# Designing a minibinder against a bacterial four helix bundle protein

Target, a bacterial four helix bundle protein: MELVVAVYQATSKFPQNEQYGLTSQLRRAAVSVPANIAEGAARNGSKEFLHFLGIASGSLSELDTLIDLSRQLGYLENTEELNGKIDDVGGLVMGLASSIRRKL

Starting binder: SDDDDDDDDDDDRSENERRARMYAELFEALKSPNTVLRKVVAELDDDDEEIKRGLEKIVDSIESGMEELKRLIRAA

This is the structural model for those sequences.
């Protein structure tokens, strides 16, 4: 997912003292998105799938918050591209969730 | 001791190796989700067309990212 790559690239510029803090949290949240989508898709049942899509959406919200914090702290100057990628993935997750709900 | 030996040349090579390892680790982390989702897409019936299309978009996004990682690893 291009979002995950963009997060890793953006955090490569962060100070070394954030290696176990903000950098780590951002990267974990980014990888959690595709991981939870795949986990839900592999499960039996639409309710389980929706549950894991909800977790993926939570990780996107965490990314949004941590990206804004990183901008406020001066680690990122322009977050428009990252915010756009978060919105795009959020749309895919929401659209997928809506499709699943229609089949319940 | 040998402070001269930590000059720019060694730092650049070490940083490139660290960056390449980071991209390789991310590539490996995306392989499992990609494999799982491709399998799920392949097993979906035509009755699940909306869900299949949604998952295909996600698979395309993951694979696009994996291709970009290959380029970044080669450039390092």
């Amino acid at each position: 997912m291009e979002l995950v790559v963009a997060v890793y690239q953006a955090t490569s510029k962060f100070p070394q003292n954030e290696q176990y803090g903000l950098t780590s949290q951002l990267r974990r949240a980014a990888v959690s998105v595709p991981a939870n989508i795949a986990e839900g898709a592999a499960r039996n049942g639409s309710k389980e799938f929706l549950h894991f899509l909800g977790i993926a959406s939570g990780s996107l919200s965490e990314l949004d918050t941590l990206i804004d914090l990183s901008r406020q702290l001066g680690y990122l100057e322009n977050t428009e591209e990252l915010n756009g990628k978060i919105d795009d993935v959020g749309g895919l997750v929401m659209g997928l969730a809506s499709s699943i709900r229609r089949k319940l | 001791s040998d402070d001269d030996d930590d000059d720019d040349d060694d730092d650049d090579r070490s940083e490139n190796e660290r960056r390449a390892r980071m991209y390789a680790e991310l590539f490996e982390a995306l392989k499992s989700p990609n494999t799982v989702l491709r399998k799920v897409v392949a097993e979906l019936d035509d009755d699940d067309e909306e869900i299949k299309r949604g998952l295909e978009k996600i698979v395309d996004s993951i694979e696009s990212g994996m291709e970009e990682l290959k380029r970044l690893i080669r450039a390092a």

All structures and binding outcomes described here are computed predictions, not measurements.

## L26R and I51S

The binder's Leu26, in helix 1, rests against target Val4, Val5 and Tyr8. Its Ile51, in helix 2, meets target Ser99, Ile100 and Lys103. What happens when they become arginine and serine?

Result: A large predicted loss, so the starting binder remains the working design. The mutant cannot be placed reliably on the target. Both helices probably lose hydrophobic packing, though the two effects cannot be separated.

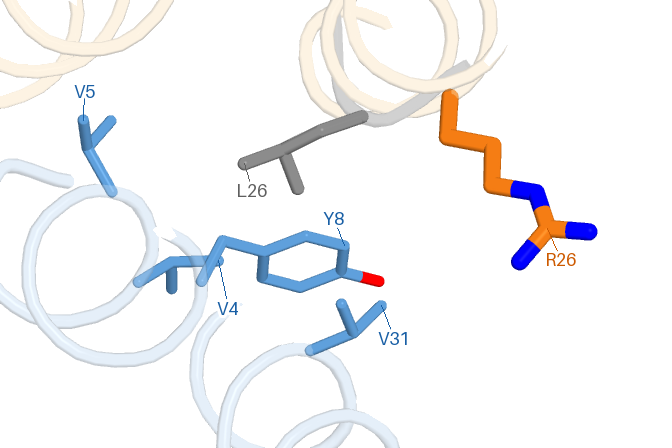
L26R overlaid on the earlier design's pose near target Val4, Val5, Tyr8 and Val31, with the old side chain gray, the new one orange and target residues blue. Here and below, any dashes link polar atoms that lie close in one sampled model; the text counts only contacts that most of the models share.

## P33W and E50W

Binder Pro33, in helix 1, touches target Pro34, while binder Glu50, in helix 2, forms a salt bridge with target Arg102. How does tryptophan fare at both positions?

Result: This mutant is predicted to bind far more weakly and is dropped. No dependable binding arrangement emerges. Crowding at position 33, the missing charge at position 50, or both could be responsible.

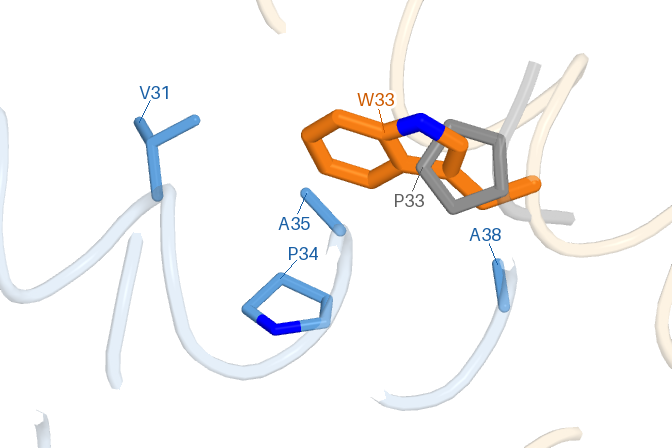
P33W beside target Val31, Pro34, Ala35 and Ala38.

## D11A and F27Y

Neither Asp11 nor Phe27, in the binder's first helix, keeps a lasting contact with the target. What follows from removing a charge at one and adding a hydroxyl at the other?

Result: A predicted gain, and both mutations enter the working design. The new residues make no lasting target contact either, so contacts do not explain the gain, and neither mutation can be credited alone.

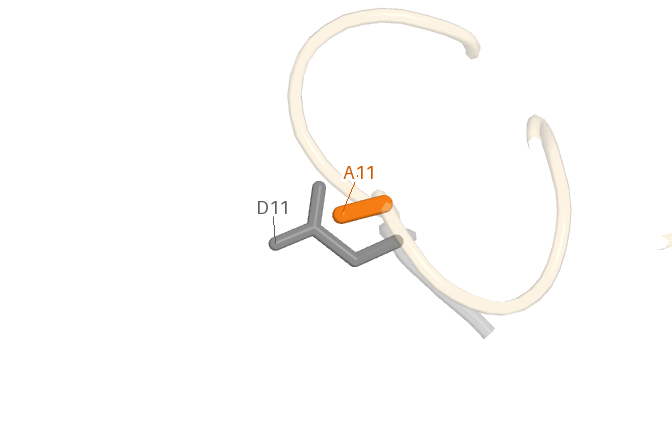
D11A, with no target residue close enough to show.

## D47L and L69V

Asp47, in the binder's loop, has a backbone hydrogen bond to target Lys103. Binder Leu69, in helix 2, lies against target Val5. What do leucine and valine do in their places?

Result: Predicted binding falls sharply, and the pair is discarded. Leu47 loses the hydrogen bond, Val69 only grazes target Val5, and binder Leu30 parts from target Pro34. New contacts from binder Asp48 to target Lys103 and binder Glu50 to target Ser99 apparently cannot compensate.

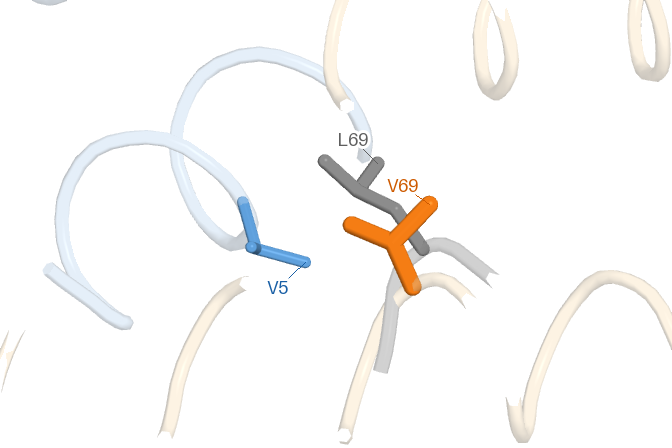
L69V next to target Val5.

## G54N

Gly54, in the binder's second helix, has no side chain and no persistent target contact. How does asparagine change things?

Result: The mutant is predicted to bind more tightly, and G54N joins the working design. Asn54 settles against target Gly95 and Leu96, and binder Glu50 now also touches target Ser99. A modest side chain probably fills the space left where two glycines lay near each other.

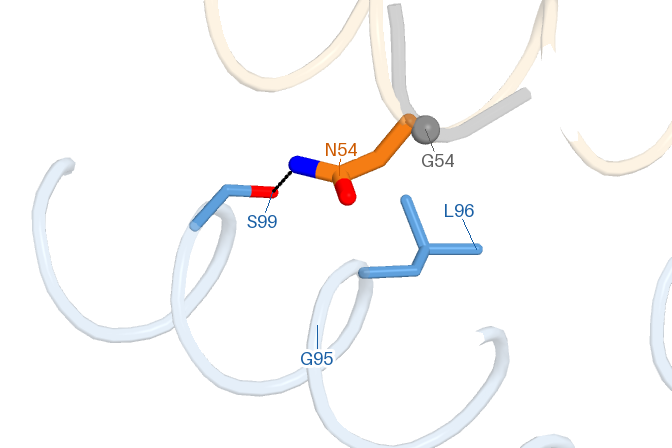
G54N with target Gly95, Leu96 and Ser99.

## S61Q

Binder Ser61, in helix 2, hydrogen bonds to the backbone of target Met1 through both its backbone and its side chain. What is the effect of the longer glutamine?

Result: A predicted loss, so serine stays. Gln61 keeps the bond between backbones and reaches target Leu92, but gives up the side-chain bond. Serine's short reach seems to put its hydroxyl just where the target backbone can use it.

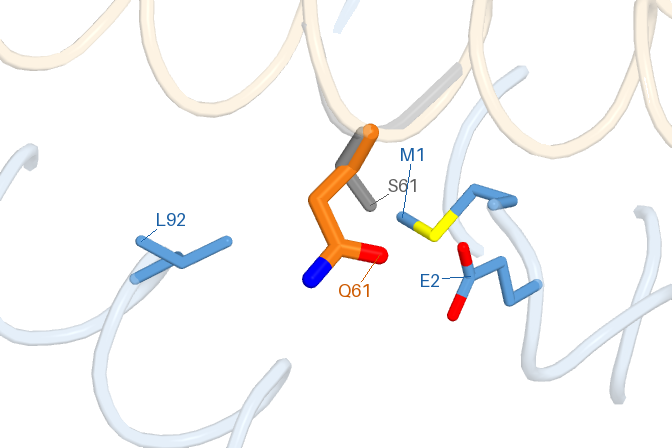
S61Q among target Met1, Glu2 and Leu92.

## K57I and L69E

In the binder's second helix, Lys57 leans on target Leu92 and Leu69 on target Val5. What if the first loses a charge and the second acquires one?

Result: Much weaker binding is predicted, and neither mutation is kept. The mutant's placement on the target is uncertain. A carboxylate is a poor partner for valine, making L69E a plausible cause, though K57I may contribute.

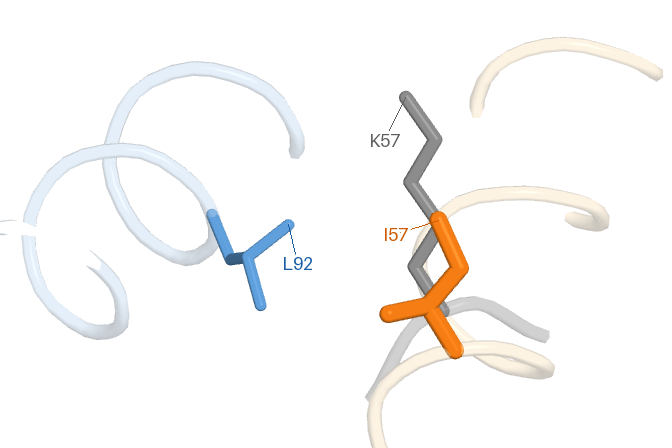
K57I beside target Leu92.

## D10S

Binder Asp10 sits in the acidic stretch early in helix 1, without a regular target partner. Does a neutral serine matter here?

Result: Predicted binding is about the same, and the working design keeps aspartate. Ser10 finds no partner either, which suggests that this position has little to do with the interface.

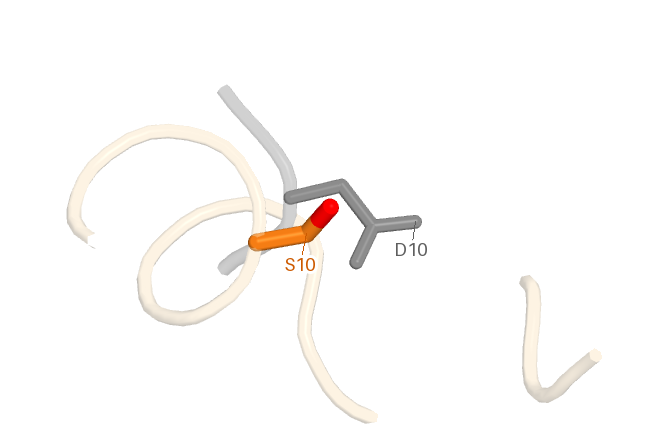
D10S, with no target residue within drawing range.

## L30I and E50S

Binder Leu30, in helix 1, contacts target Pro34. Binder Glu50 touches target Ser99 and pairs with target Arg102. How do isoleucine and serine compare?

Result: The pair brings a large predicted loss and is set aside. No trustworthy model of the complex results. Serine cannot form the salt bridge, and isoleucine, branched nearer the backbone, may fit target Pro34 less well. Either could matter.

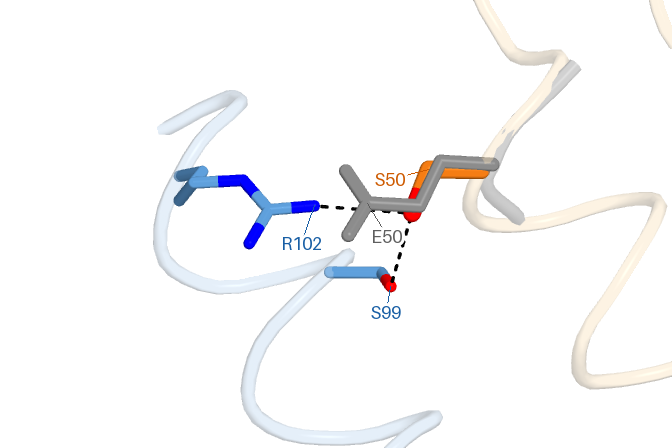
E50S near target Ser99 and Arg102.

## E68W and L72Q

Late in the binder's second helix, Glu68 brushes target Val5, and Leu72 now only skims target Val5 and Gln9. What comes of tryptophan and glutamine here?

Result: The mutant is predicted to bind more weakly and is not kept. Trp68 covers target Val5 and Gln9, while Gln72 loses contact. Binder Met22 and Pro33 gain contacts with target Ser12 and Ala35, respectively, but binder Ser61 and Ser64 lose side-chain hydrogen bonds to target Met1 and Glu2. Those bonds may be worth more than the added packing.

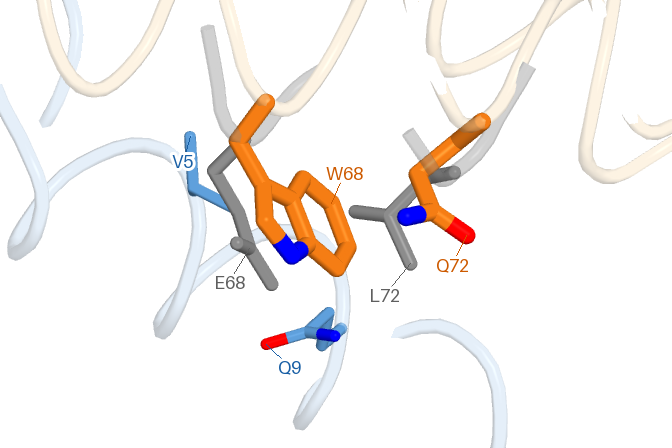
E68W and L72Q with target Val5 and Gln9.

## A20L

Binder Ala20, in helix 1, has no sustained contact with the target. What does a larger hydrophobic side chain do?

Result: The prediction hardly moves, so alanine remains. Leu20 does not engage the target, and binder Tyr23 loses its contact with target Gln9 at little apparent cost.

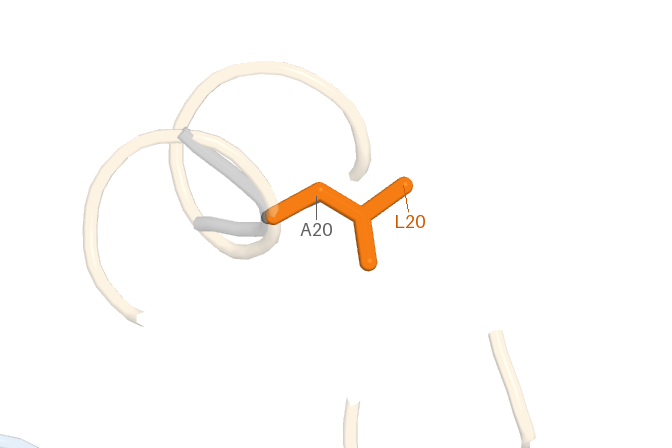
A20L, with no target residue near enough to appear.

## L55A and L69Q

Two leucines in the binder's second helix meet nonpolar partners: Leu55 touches target Leu96, and Leu69 touches target Val5. What happens when one is shortened and the other made polar?

Result: A steep predicted loss leaves both leucines in place. The mutant has no well-defined position on the target. Reduced hydrophobic burial is the likely reason, but each mutation's share is unknown.

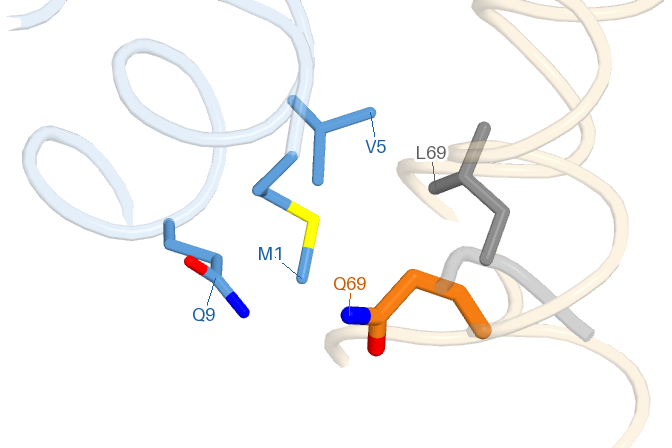
L69Q near target Met1, Val5 and Gln9.

## N54R

Binder Asn54 sits against target Gly95 and Leu96. How does a long, positively charged arginine behave in this spot?

Result: Binding is predicted to weaken, and asparagine is retained. Arg54 keeps both contacts and adds hydrogen bonds to target Ser99 and the backbone of target Gly95, but its charge comes close to target Arg102. Repulsion probably outweighs the new bonds.

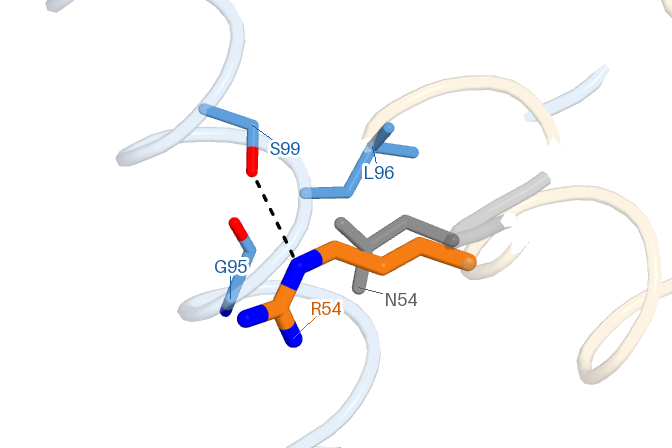
N54R with target Gly95, Leu96 and Ser99.

## R19K

Binder Arg19, in helix 1, makes glancing contact with target Ser12. Does it matter if lysine carries the positive charge instead?

Result: There is no appreciable predicted change, and arginine stays. Lys19 loses the faint contact, which seems to contribute little.

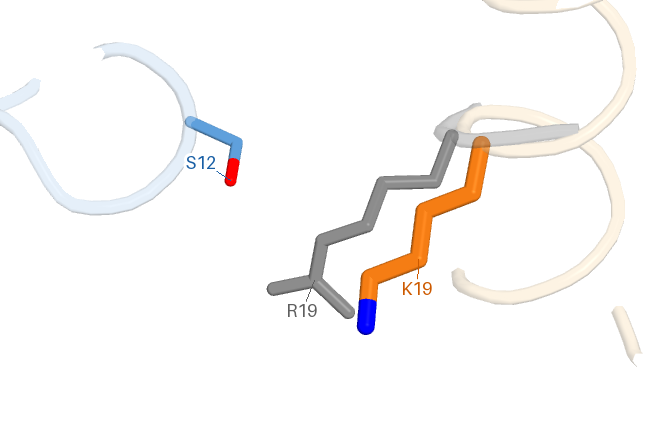
R19K beside target Ser12.

## L26K

Binder Leu26 nestles among target Val4, Val5 and Tyr8. What does lysine do here as the only mutation?

Result: The mutant is predicted to bind far more weakly and is rejected. Lys26 still touches target Tyr8 but loses both valines. This patch appears to need a branched, uncharged hydrocarbon, a reading that also fits the earlier mutant containing L26R.

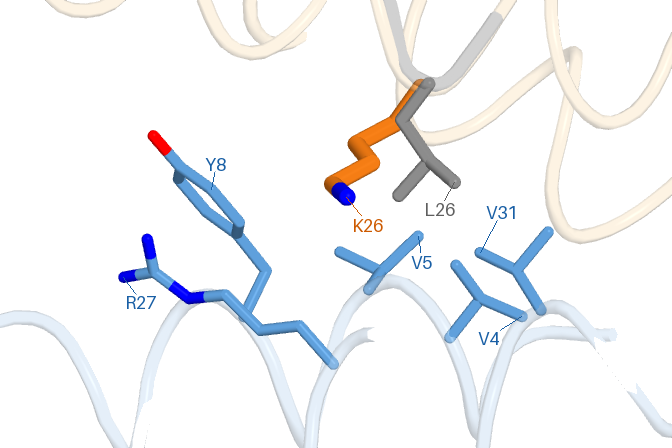
L26K among target Val4, Val5, Tyr8, Arg27 and Val31.

## V40F and D47L

Binder Val40, in helix 1, meets target Ala41, while Asp47 in the binder's loop now only brushes target Lys103. What is the effect of larger hydrophobic residues at both?

Result: A predicted loss, and the working design stands. Phe40 reaches target Phe49 as well as Ala41, Leu47 still only brushes target Lys103, and binder Asn54 gains a hydrogen bond to the backbone of target Gly95. These contacts do not account for the loss.

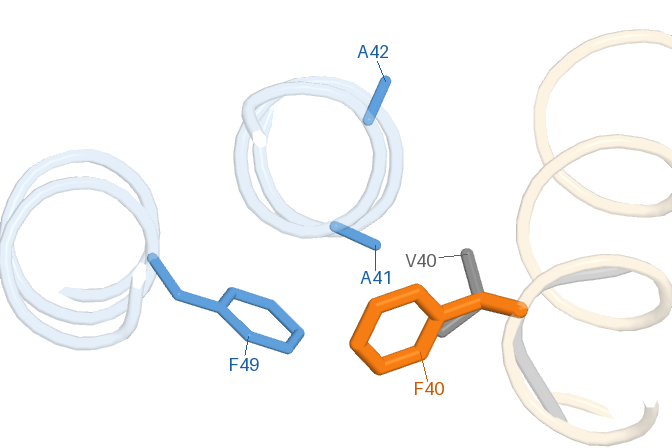
V40F with target Ala41, Ala42 and Phe49.

## L30F and V36S

In the binder's first helix, Leu30 rests on target Pro34 and Val36 on target Ala38. What if the first becomes aromatic and the second small and polar?

Result: Predicted binding drops greatly, so neither is adopted. Phe30 spreads across target Met1, Val31, Pro34 and Ala35, while Ser36 disengages. Binder Tyr23, Leu26 and Pro33 lose contact with target Gln9, Val5 and Pro34, respectively. The ring may displace the helix, the serine may remove an anchor, or both.

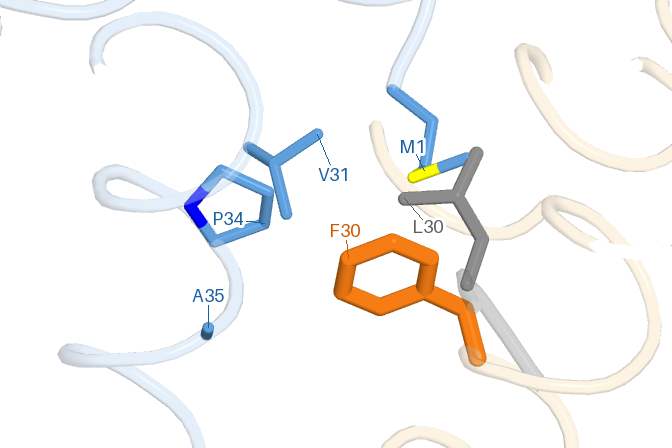
L30F against target Met1, Val31, Pro34 and Ala35.

## A11P and E50D

Binder Ala11 has no regular target contact, whereas binder Glu50 touches target Ser99 and forms the salt bridge with target Arg102. How do proline and the shorter aspartate fare?

Result: The mutant is predicted to bind about as well as the working design, which stays unchanged. Pro11 remains outside the interface, and Asp50 keeps both interactions. Charge seems to matter more than length at position 50.

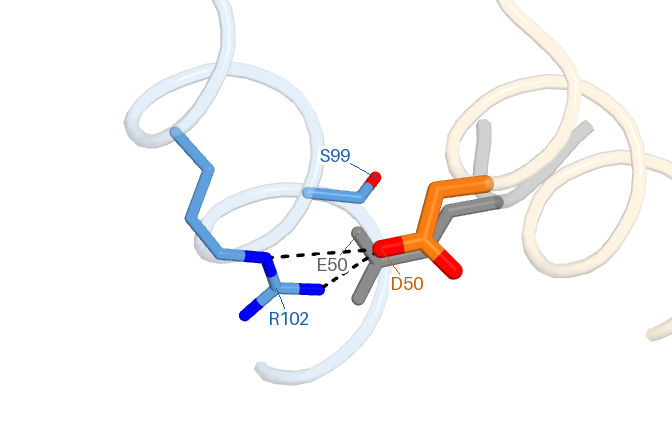
E50D beside target Ser99 and Arg102.

## D48S

Asp48, in the binder's loop, forms a salt bridge with target Lys103. What happens when serine replaces it?

Result: Predicted binding holds level, and the mutation is not carried forward. Ser48 scarcely reaches target Lys103, but binder Asp47 takes over the salt bridge, probably making up the difference.

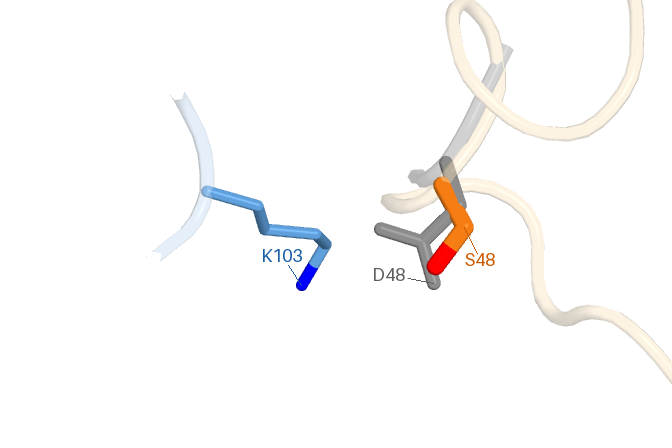
D48S next to target Lys103.

## The final design: D11A, F27Y and G54N

The best design overall carries these three mutations and is predicted to bind more tightly than the starting binder, with a confidently modelled interface.

Final binder: SDDDDDDDDDADRSENERRARMYAELYEALKSPNTVLRKVVAELDDDDEEIKRNLEKIVDSIESGMEELKRLIRAA

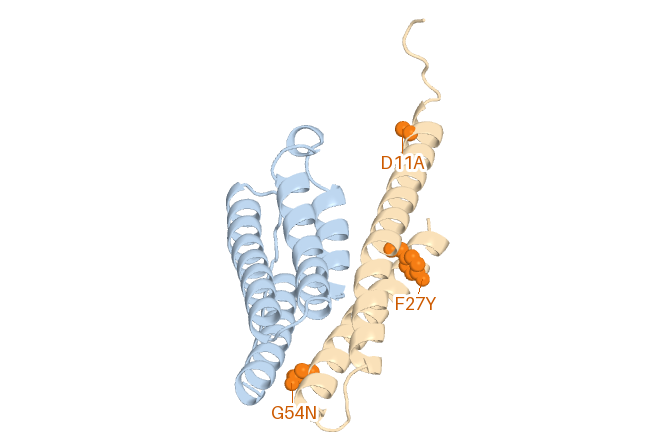
The final complex, with the target pale blue, the binder pale orange and the side chains changed by D11A, F27Y and G54N as orange spheres.

## What this target wants from a binder

The predictions favor a largely hydrophobic face spanning both binder helices. The clearest case is leucine at position 26, against target Val4, Val5 and Tyr8. Binder Leu30, Pro33, Val36, Ile51, Leu55 and Leu69 also look worth keeping, though each was changed only alongside another mutation. Binder Leu37, Ile58 and Ile62 add untested nonpolar contacts.

Among the binder's polar positions, the predictions favor asparagine at 54 against target Gly95 and Leu96, serine at 61 for the backbone of target Met1, and probably either acidic residue at 50 for target Arg102. One loop aspartate, at 47 or 48, appears sufficient for target Lys103. Binder Ala11 and Tyr27 are favored as a pair, for reasons the contacts do not reveal.

The predictions argue against placing charge on the patch around target Val5, bringing positive charge near target Arg102, and trimming hydrophobic anchors. They also caution against bulk for its own sake: several larger side chains touch more of the target, yet their mutants are predicted to bind more weakly.